Shaping an antibody interface against a DUF2158 domain protein

A histidine sat partway along a strand of the target, a DUF2158 domain-containing protein from Burkholderiales, with an antibody Fv's third heavy-chain loop lying alongside it. All structures and binding outcomes described here were computed, and none was measured.

Target sequence: MVKSAHIKGKVTYREGDGAHITIPLGPCEVEETAQDVTISWVDGETHGSTAIPIGDFKRYVSSRAIELVTTEPA

Starting design: VH: QVQLQESGPGLVKPSETLSVTCTVSGGSISGGLNVWGWIRQPPGKGLEWIGSINPRGKPTYNPSLKSRVTISVDTSKNQFSLKLSSVTAADTAVYYCARAYLDLSGLGIGPPNHFFDHWGQGTLVTVSS VL: DIQMTQSPSTLSASVGDSVTITCRASQSISDLLAWYQQKPGKAPKLLIYKASTLQSGVPSRFSGSGSGTEFTLTISSLQPDDFATYYCQQTISTLWTFGQGTKLEIK

Predicted complex (target, then binder):
Amino acid sequence: MVKSAHIKGKVTYREGDGAHITIPLGPCEVEETAQDVTISWVDGETHGSTAIPIGDFKRYVSSRAIELVTTEPA
Amino acid sequence: QVQLQESGPGLVKPSETLSVTCTVSGGSISGGLNVWGWIRQPPGKGLEWIGSINPRGKPTYNPSLKSRVTISVDTSKNQFSLKLSSVTAADTAVYYCARAYLDLSGLGIGPPNHFFDHWGQGTLVTVSS
Amino acid sequence: DIQMTQSPSTLSASVGDSVTITCRASQSISDLLAWYQQKPGKAPKLLIYKASTLQSGVPSRFSGSGSGTEFTLTISSLQPDDFATYYCQQTISTLWTFGQGTKLEIK
């Protein structure tokens, strides 16, 4: 189930074995599975999407770096 | 699901401002990554994108119309509106509002792929003295 | 601006025919192209996105192909309901542009 959220703090992901990359502040869409959360965002003319471990996602939500929107349409 | 409905006066005098409002039901215009757009069609002619507004309230306008167009959102009413100033007979058209849905498939970085998956029924606005 | 050019402008065909409509982009748009169907007095309806992916509820007799600058919409075994105007649209840029349309008429 896809949910709307906001990136409010520093949220990073790793592209391959390279350096961590920061997801831009602002609106995003999240889709949770058993082990991963896919985060999608738009920054100007660029769309990004990455999967992070569910444990990392839960830590970001707990720290308020990611804020879920609770008023999703039915 | 998501439904869009245009409303506004059907007749506007030359040199005045055309105003149309889109009411969205079955979904919220705030939040998410979808974009909310205005497209017009003169009678017997093709489609012309006028402009759009993203969930952060930032509009993007067709360069040919940019000096005359304002798009705004009223989140409390779940509405977004078009104003087109200094109209002439050339602005007579059916005005559609539509949702530009962001394709969320795939991982990585690329262009944002939006496409208009839900449209209002359209409203004819005639510019005439 | 990315110009989208459709051909032909008008196409006549009979029920049961297969037809192909072409859309050209003035520069590469990858596979980021949508097709819409519009009947008189109605709003456009999304048929295909990403050049070849059918929107939910669209009959499988509609198919799309192409990438780069050349794209086609094919309708196999035309039904009476398919006589309409068809528009392509590039979806690579948020300065969206449509083709001028192709009217498919009954012969």

Numbering is sequential along each chain. Antibody residues are labelled heavy or light, and all others belong to the target.

The histidine was H47. In the starting model, heavy G108 and heavy G110 of CDR-H3 formed backbone hydrogen bonds with S49 and H47, respectively. Heavy L33 of CDR-H1 lay across P27, C28, E29, S40, W41 and V42, while light T94 hydrogen-bonded to E45.

The first variant combined heavy G110H and heavy P112V. The glycine met H47 through its backbone, and the proline rested against V42, E45 and T46. The pair was predicted to stabilize the complex and was carried forward. Heavy H110 kept the backbone bond and added packing against H47. Heavy V112 contacted E45, T46 and H47 and formed a backbone bond with E45. Unlike proline, valine has an amide hydrogen to donate, which may have extended the strand pairing, although neither mutation was tested alone.

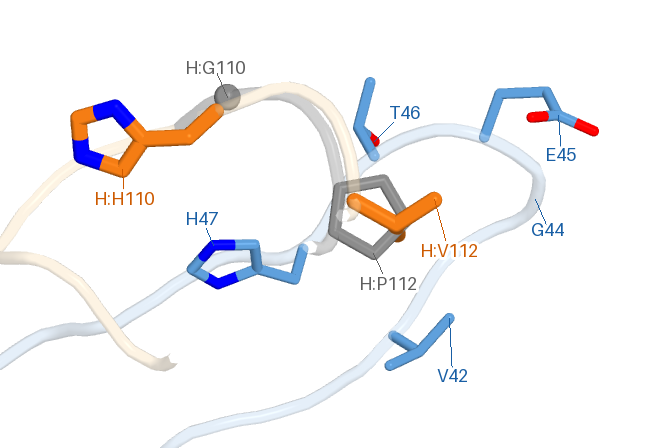
Heavy G110H and heavy P112V near target E45, T46 and H47, with old side chains gray, new ones orange and target residues blue. Throughout, dashed lines are the polar contacts of just the one model drawn; the text follows the consensus of the predictions, so the two can differ.

Heavy R56D and heavy G106F were tried next. The arginine hydrogen-bonded to the backbone of L25 and V42 and lay against P27, while the glycine only grazed S49. Computed binding fell sharply, and the pair was dropped. The model could not place this variant reliably. Aspartate may have been too short to replace the arginine's bonds, or phenylalanine too bulky for the loop.

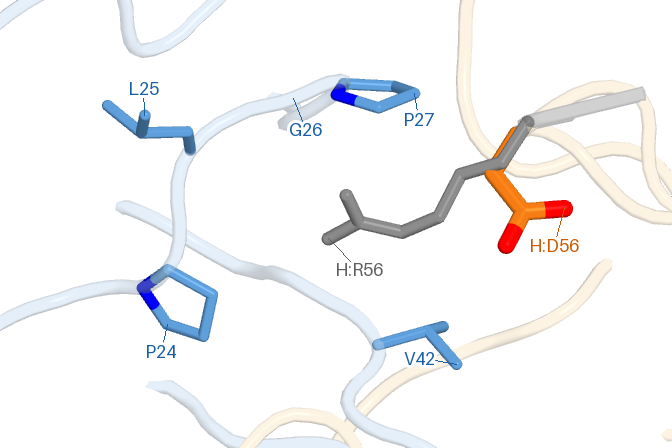
Heavy R56D, laid onto the earlier design's pose, near target L25, P27 and V42.

Heavy I109R replaced an isoleucine that packed against T46. By the model, this variant was less likely to bind, so isoleucine stayed. Arginine still reached T46, but a bond from heavy G32 to S4 disappeared. A flexible, charged side chain probably suited this spot less well than a compact hydrocarbon.

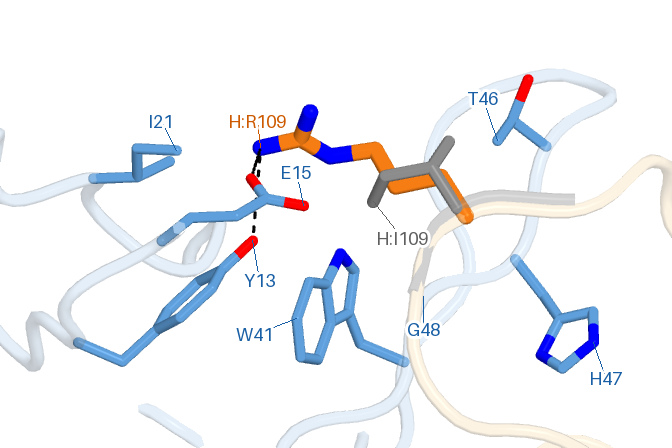
Heavy I109R near target Y13, E15, W41 and T46.

Another variant paired heavy G31N, at a glycine that brushed S4, with heavy I109P, at the T46 contact. It was predicted to destabilize the complex and was set aside. Asparagine gained a hydrogen bond to H6 and contact with V69, but proline only skimmed E15, T46 and H47. Lost packing, or a constrained backbone between two strand-pairing residues, may have outweighed the gains.

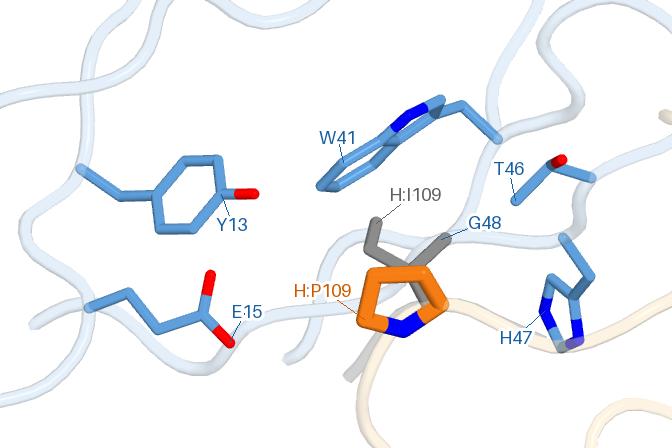
Heavy I109P near target E15, T46 and H47.

Heavy G31T and heavy R56H changed the glycine near S4 and the arginine that engaged L25, P27 and V42. Computed binding went up, and both mutations entered the best design so far. Threonine packed against V69, and histidine retained only the bond to the V42 backbone. Heavy P55 moved from P27 to V42, light T94 regained its bond to E45, and heavy G32 lost its bond to S4. The V69 contact plausibly helped, but the credit could not be divided.

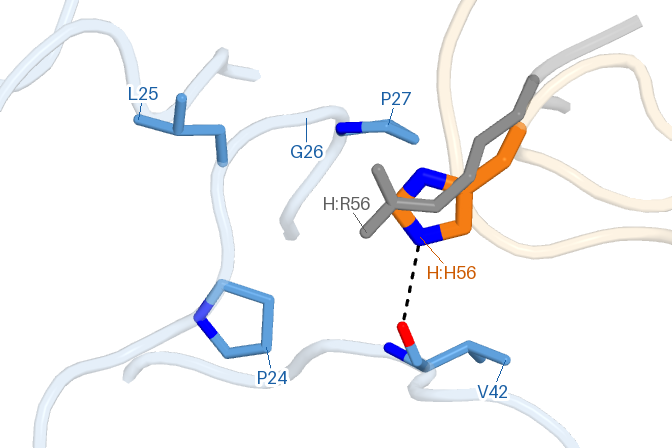
Heavy R56H near target L25, P27 and V42.

Heavy S30Q altered a serine at the fringe of H6, and heavy L102Y a leucine lying against H47. The complex was predicted to be much less stable, and neither was kept. Glutamine stayed marginal, while tyrosine contacted and hydrogen-bonded to E29 instead of H47. Heavy V112 also lost H47, and heavy L104 lost S40. The large ring may have disturbed the loop's fit, though its effect was not isolated.

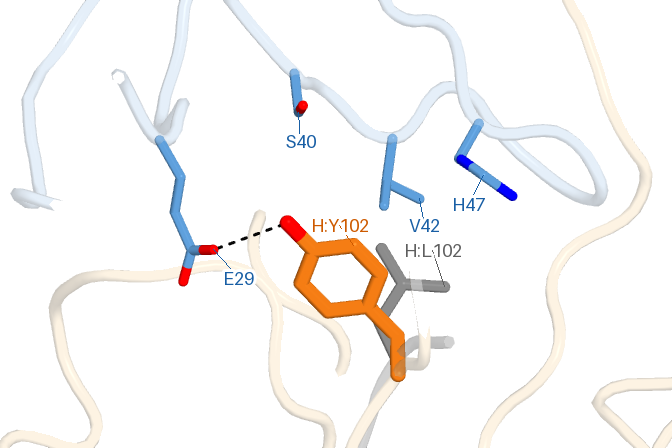
Heavy L102Y near target E29, S40, V42 and H47.

Heavy S30I changed the same serine beside H6 on its own. Computed binding was essentially unchanged, and serine remained. A backbone bond to H6 appeared, but the new side chain found no packing partner, suggesting a peripheral position.

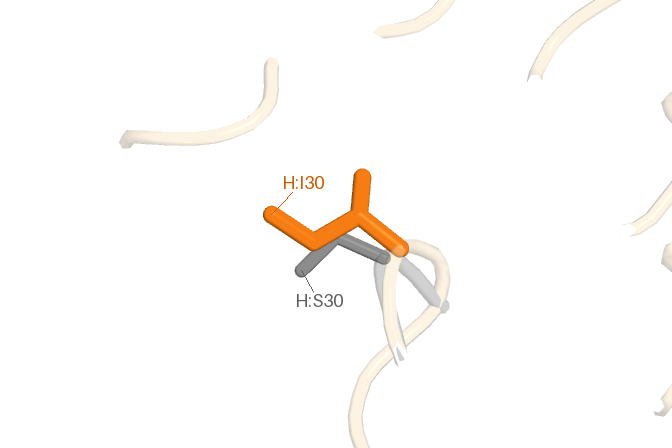
Heavy S30I, with no target residue close enough to be drawn.

Heavy L107I and heavy I109S replaced the leucine covering S49 and T50 and the isoleucine on T46. The model judged binding less likely, and the pair was discarded. Heavy I107 preserved both contacts, whereas serine merely brushed T46, H47 and G48, and heavy L104 lost H47. The small, polar serine was the likelier cause.

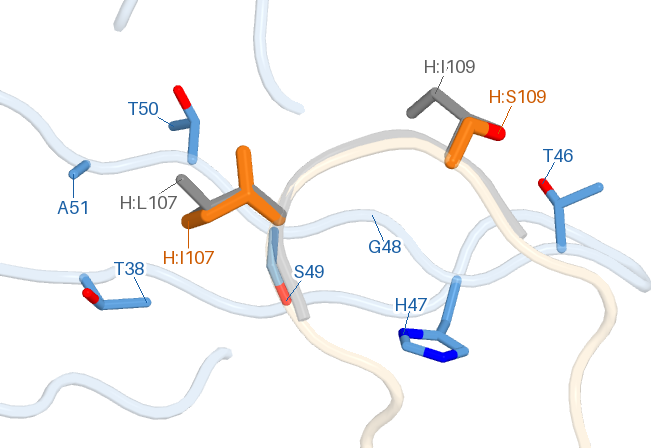
Heavy L107I and heavy I109S along target T46 to T50.

Heavy H114Y changed a residue with no consistent target contact. It was predicted to stabilize the complex and joined the best design so far. Tyrosine touched V42 only lightly, and heavy P55 lost its packing there, so the contacts did not explain the gain.

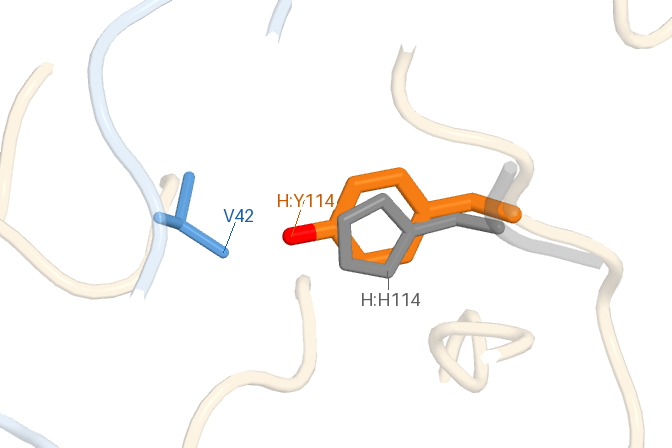
Heavy H114Y near target V42.

Heavy L107R and heavy H110G removed the leucine on S49 and T50 and the histidine side chain on H47. Computed binding went down, and both were rejected. Arginine only grazed S49 and A51, while glycine kept just the backbone bond. Heavy L104 and heavy I109 also lost their packing. Backbone pairing apparently benefited from the side chains around it.

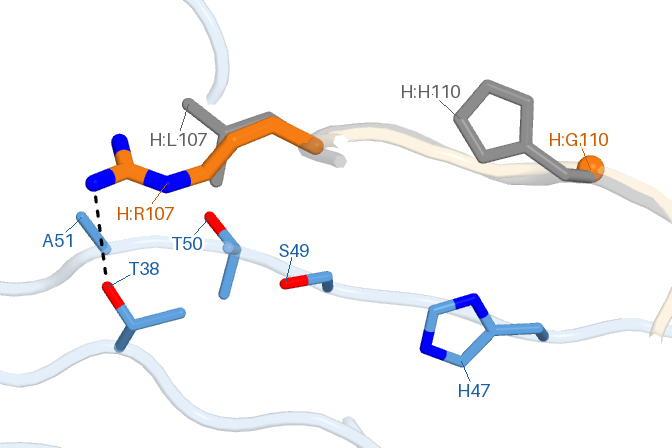
Heavy L107R and heavy H110G near target H47, S49, T50 and A51.

Heavy I109L exchanged the isoleucine on T46 for its isomer. Predicted stability held level, and isoleucine was retained. Leucine made the same contact, suggesting that size and nonpolar character mattered more here than branching.

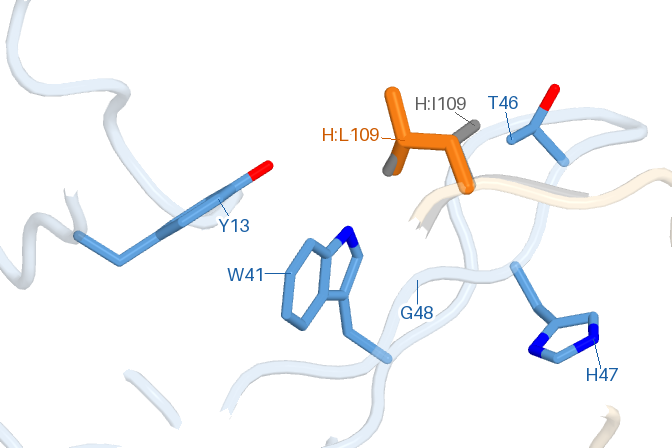
Heavy I109L near target Y13, W41 and T46.

Heavy P111Y replaced a proline in glancing contact with E45, T46 and H47. The variant was less likely to bind, by the model, and proline stayed. Tyrosine gained packing against T46, so the contacts did not account for the decline. Proline may have helped hold the loop's shape.

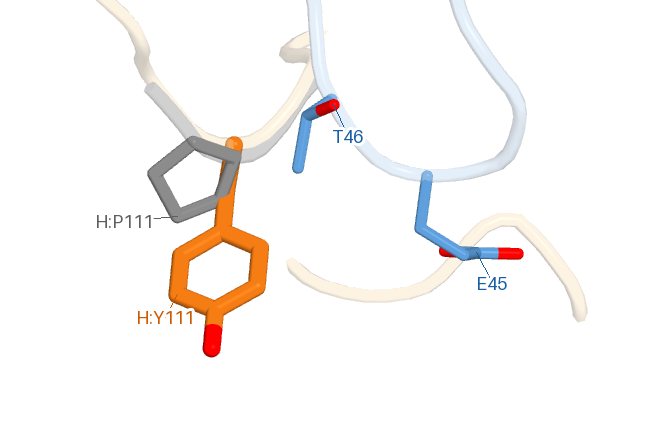
Heavy P111Y near target E45 and T46.

Heavy L102V shortened the leucine that rested on H47. This was predicted to destabilize the complex and was not adopted. Valine made no lasting target contact, probably because it could not reach the histidine.

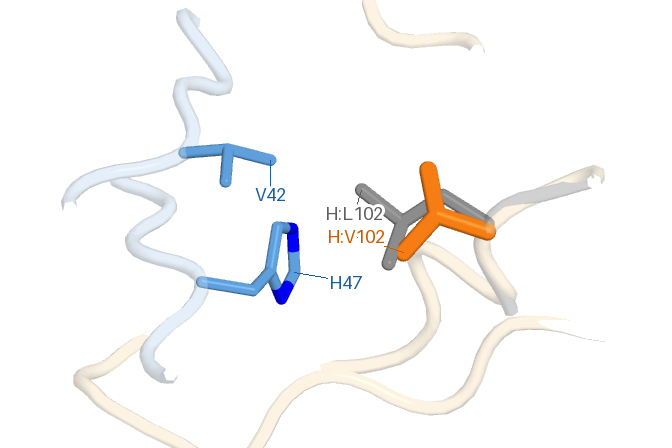
Heavy L102V near target V42 and H47.

Heavy T31V swapped the hydroxyl of the threonine on V69 for a methyl group. Computed binding stayed about the same, so threonine remained. Valine also packed against V69, implying that the hydroxyl was dispensable.

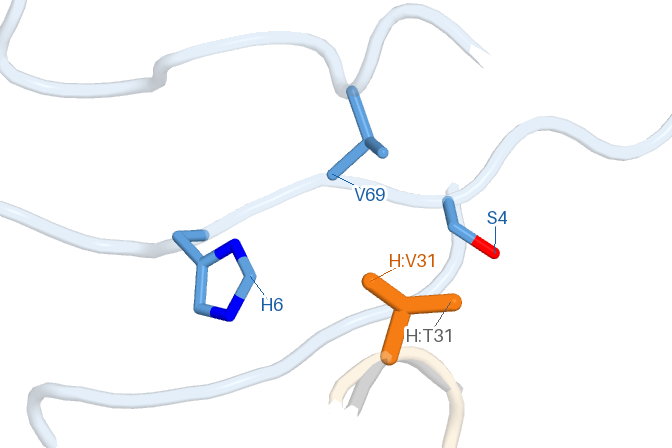
Heavy T31V near target S4, H6 and V69.

Heavy G32Y and heavy G106N replaced two glycines, the former skirting S4, P27 and E29 and the latter S49. The model made binding far less likely, and the glycines were kept. Neither new residue made more than slight contact, and heavy I109 lost T46, although heavy T31 gained a bond to S4. One or both loops may have needed the backbone angles that glycine allows.

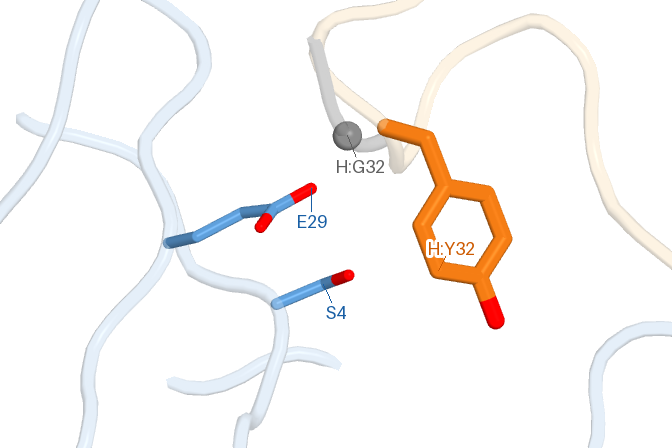
Heavy G32Y near target S4 and E29.

Heavy L33Y enlarged the leucine spanning C28, E29, S40, W41 and V42, and heavy D103P replaced an aspartate that brushed H47. Computed binding dropped steeply, and the pair was abandoned. Tyrosine hydrogen-bonded to the backbone of E29, S40 and W41 but lost C28. Proline stayed marginal, and neighbouring heavy L104 lost S40. Crowding by the ring or distortion by the proline could have outweighed the new bonds.

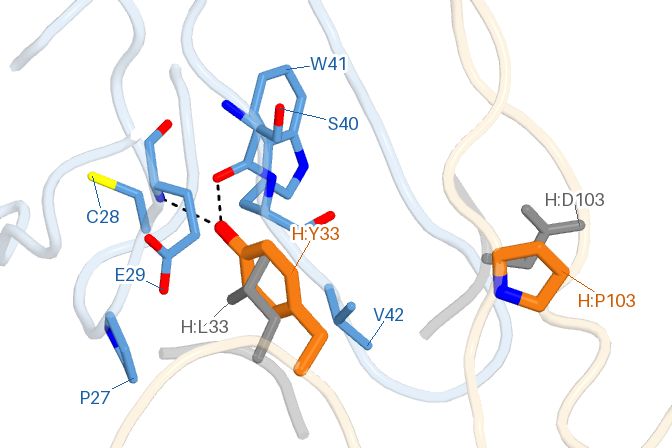
Heavy L33Y and heavy D103P near target C28, E29, S40, W41 and V42.

Heavy L33V trimmed the same leucine on that broad patch. It was predicted to destabilize the complex greatly, and leucine stayed. Valine kept C28, E29 and V42 and made a backbone bond to E29, but lost S40 and W41, while heavy L104 lost S40 and H47. The shorter side chain probably left the patch underfilled.

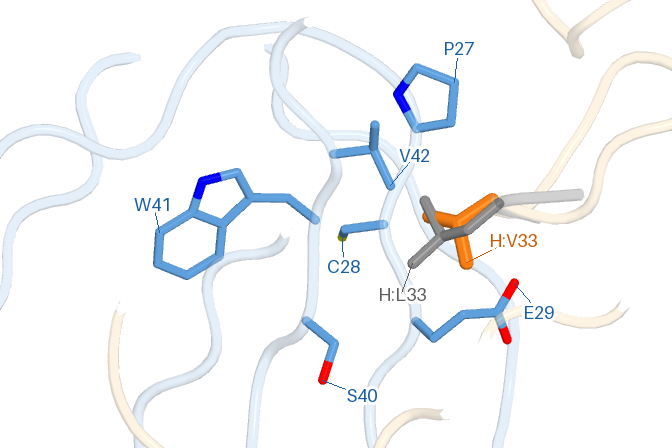
Heavy L33V near target C28, E29, S40, W41 and V42.

The best design overall carried heavy G31T, heavy R56H, heavy G110H, heavy P112V and heavy H114Y. Its interface was modelled with confidence, and it was predicted to be far more likely to bind than the starting design.

Final design: VH: QVQLQESGPGLVKPSETLSVTCTVSGGSISTGLNVWGWIRQPPGKGLEWIGSINPHGKPTYNPSLKSRVTISVDTSKNQFSLKLSSVTAADTAVYYCARAYLDLSGLGIHPVNYFFDHWGQGTLVTVSS VL: DIQMTQSPSTLSASVGDSVTITCRASQSISDLLAWYQQKPGKAPKLLIYKASTLQSGVPSRFSGSGSGTEFTLTISSLQPDDFATYYCQQTISTLWTFGQGTKLEIK

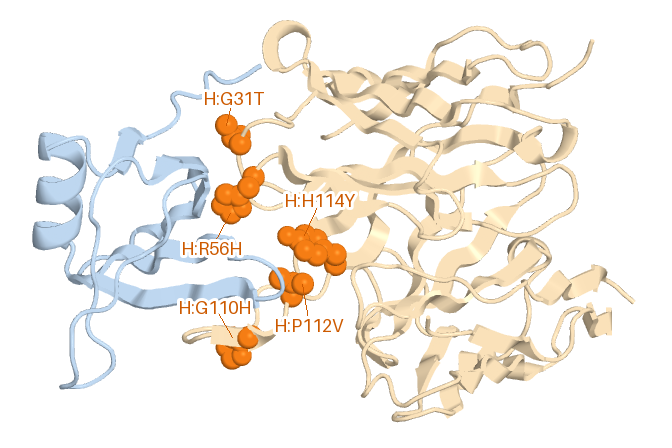
The whole final complex, with the target pale blue, the antibody pale orange and the side chains that differ from the start as orange spheres.

Against this target, the predictions favored backbone pairing with E45, H47 and S49, supplied by heavy V112, heavy H110 and heavy G108, with side chains packed around it. Leucine was preferred at heavy 33 for the patch around S40 and W41, and at heavy 102 for H47. Heavy L104 covered S40 and H47, heavy L107 covered S49 and T50, and light T94 bonded to E45. Isoleucine or leucine suited heavy 109 against T46, and threonine or valine suited heavy 31 against V69. Tyrosine was favored at heavy 114 and proline at heavy 111, for reasons the contacts left open.

The predictions disfavored shortening the leucines at heavy 33 and heavy 102 or putting arginine at heavy 109. Paired mutations also argued, less directly, against tyrosine in place of those leucines, serine or proline at heavy 109, arginine at heavy 107, aspartate at heavy 56, and replacing the glycines at heavy 32 and heavy 106. Extra side-chain hydrogen bonds did not rescue variants that lost close packing.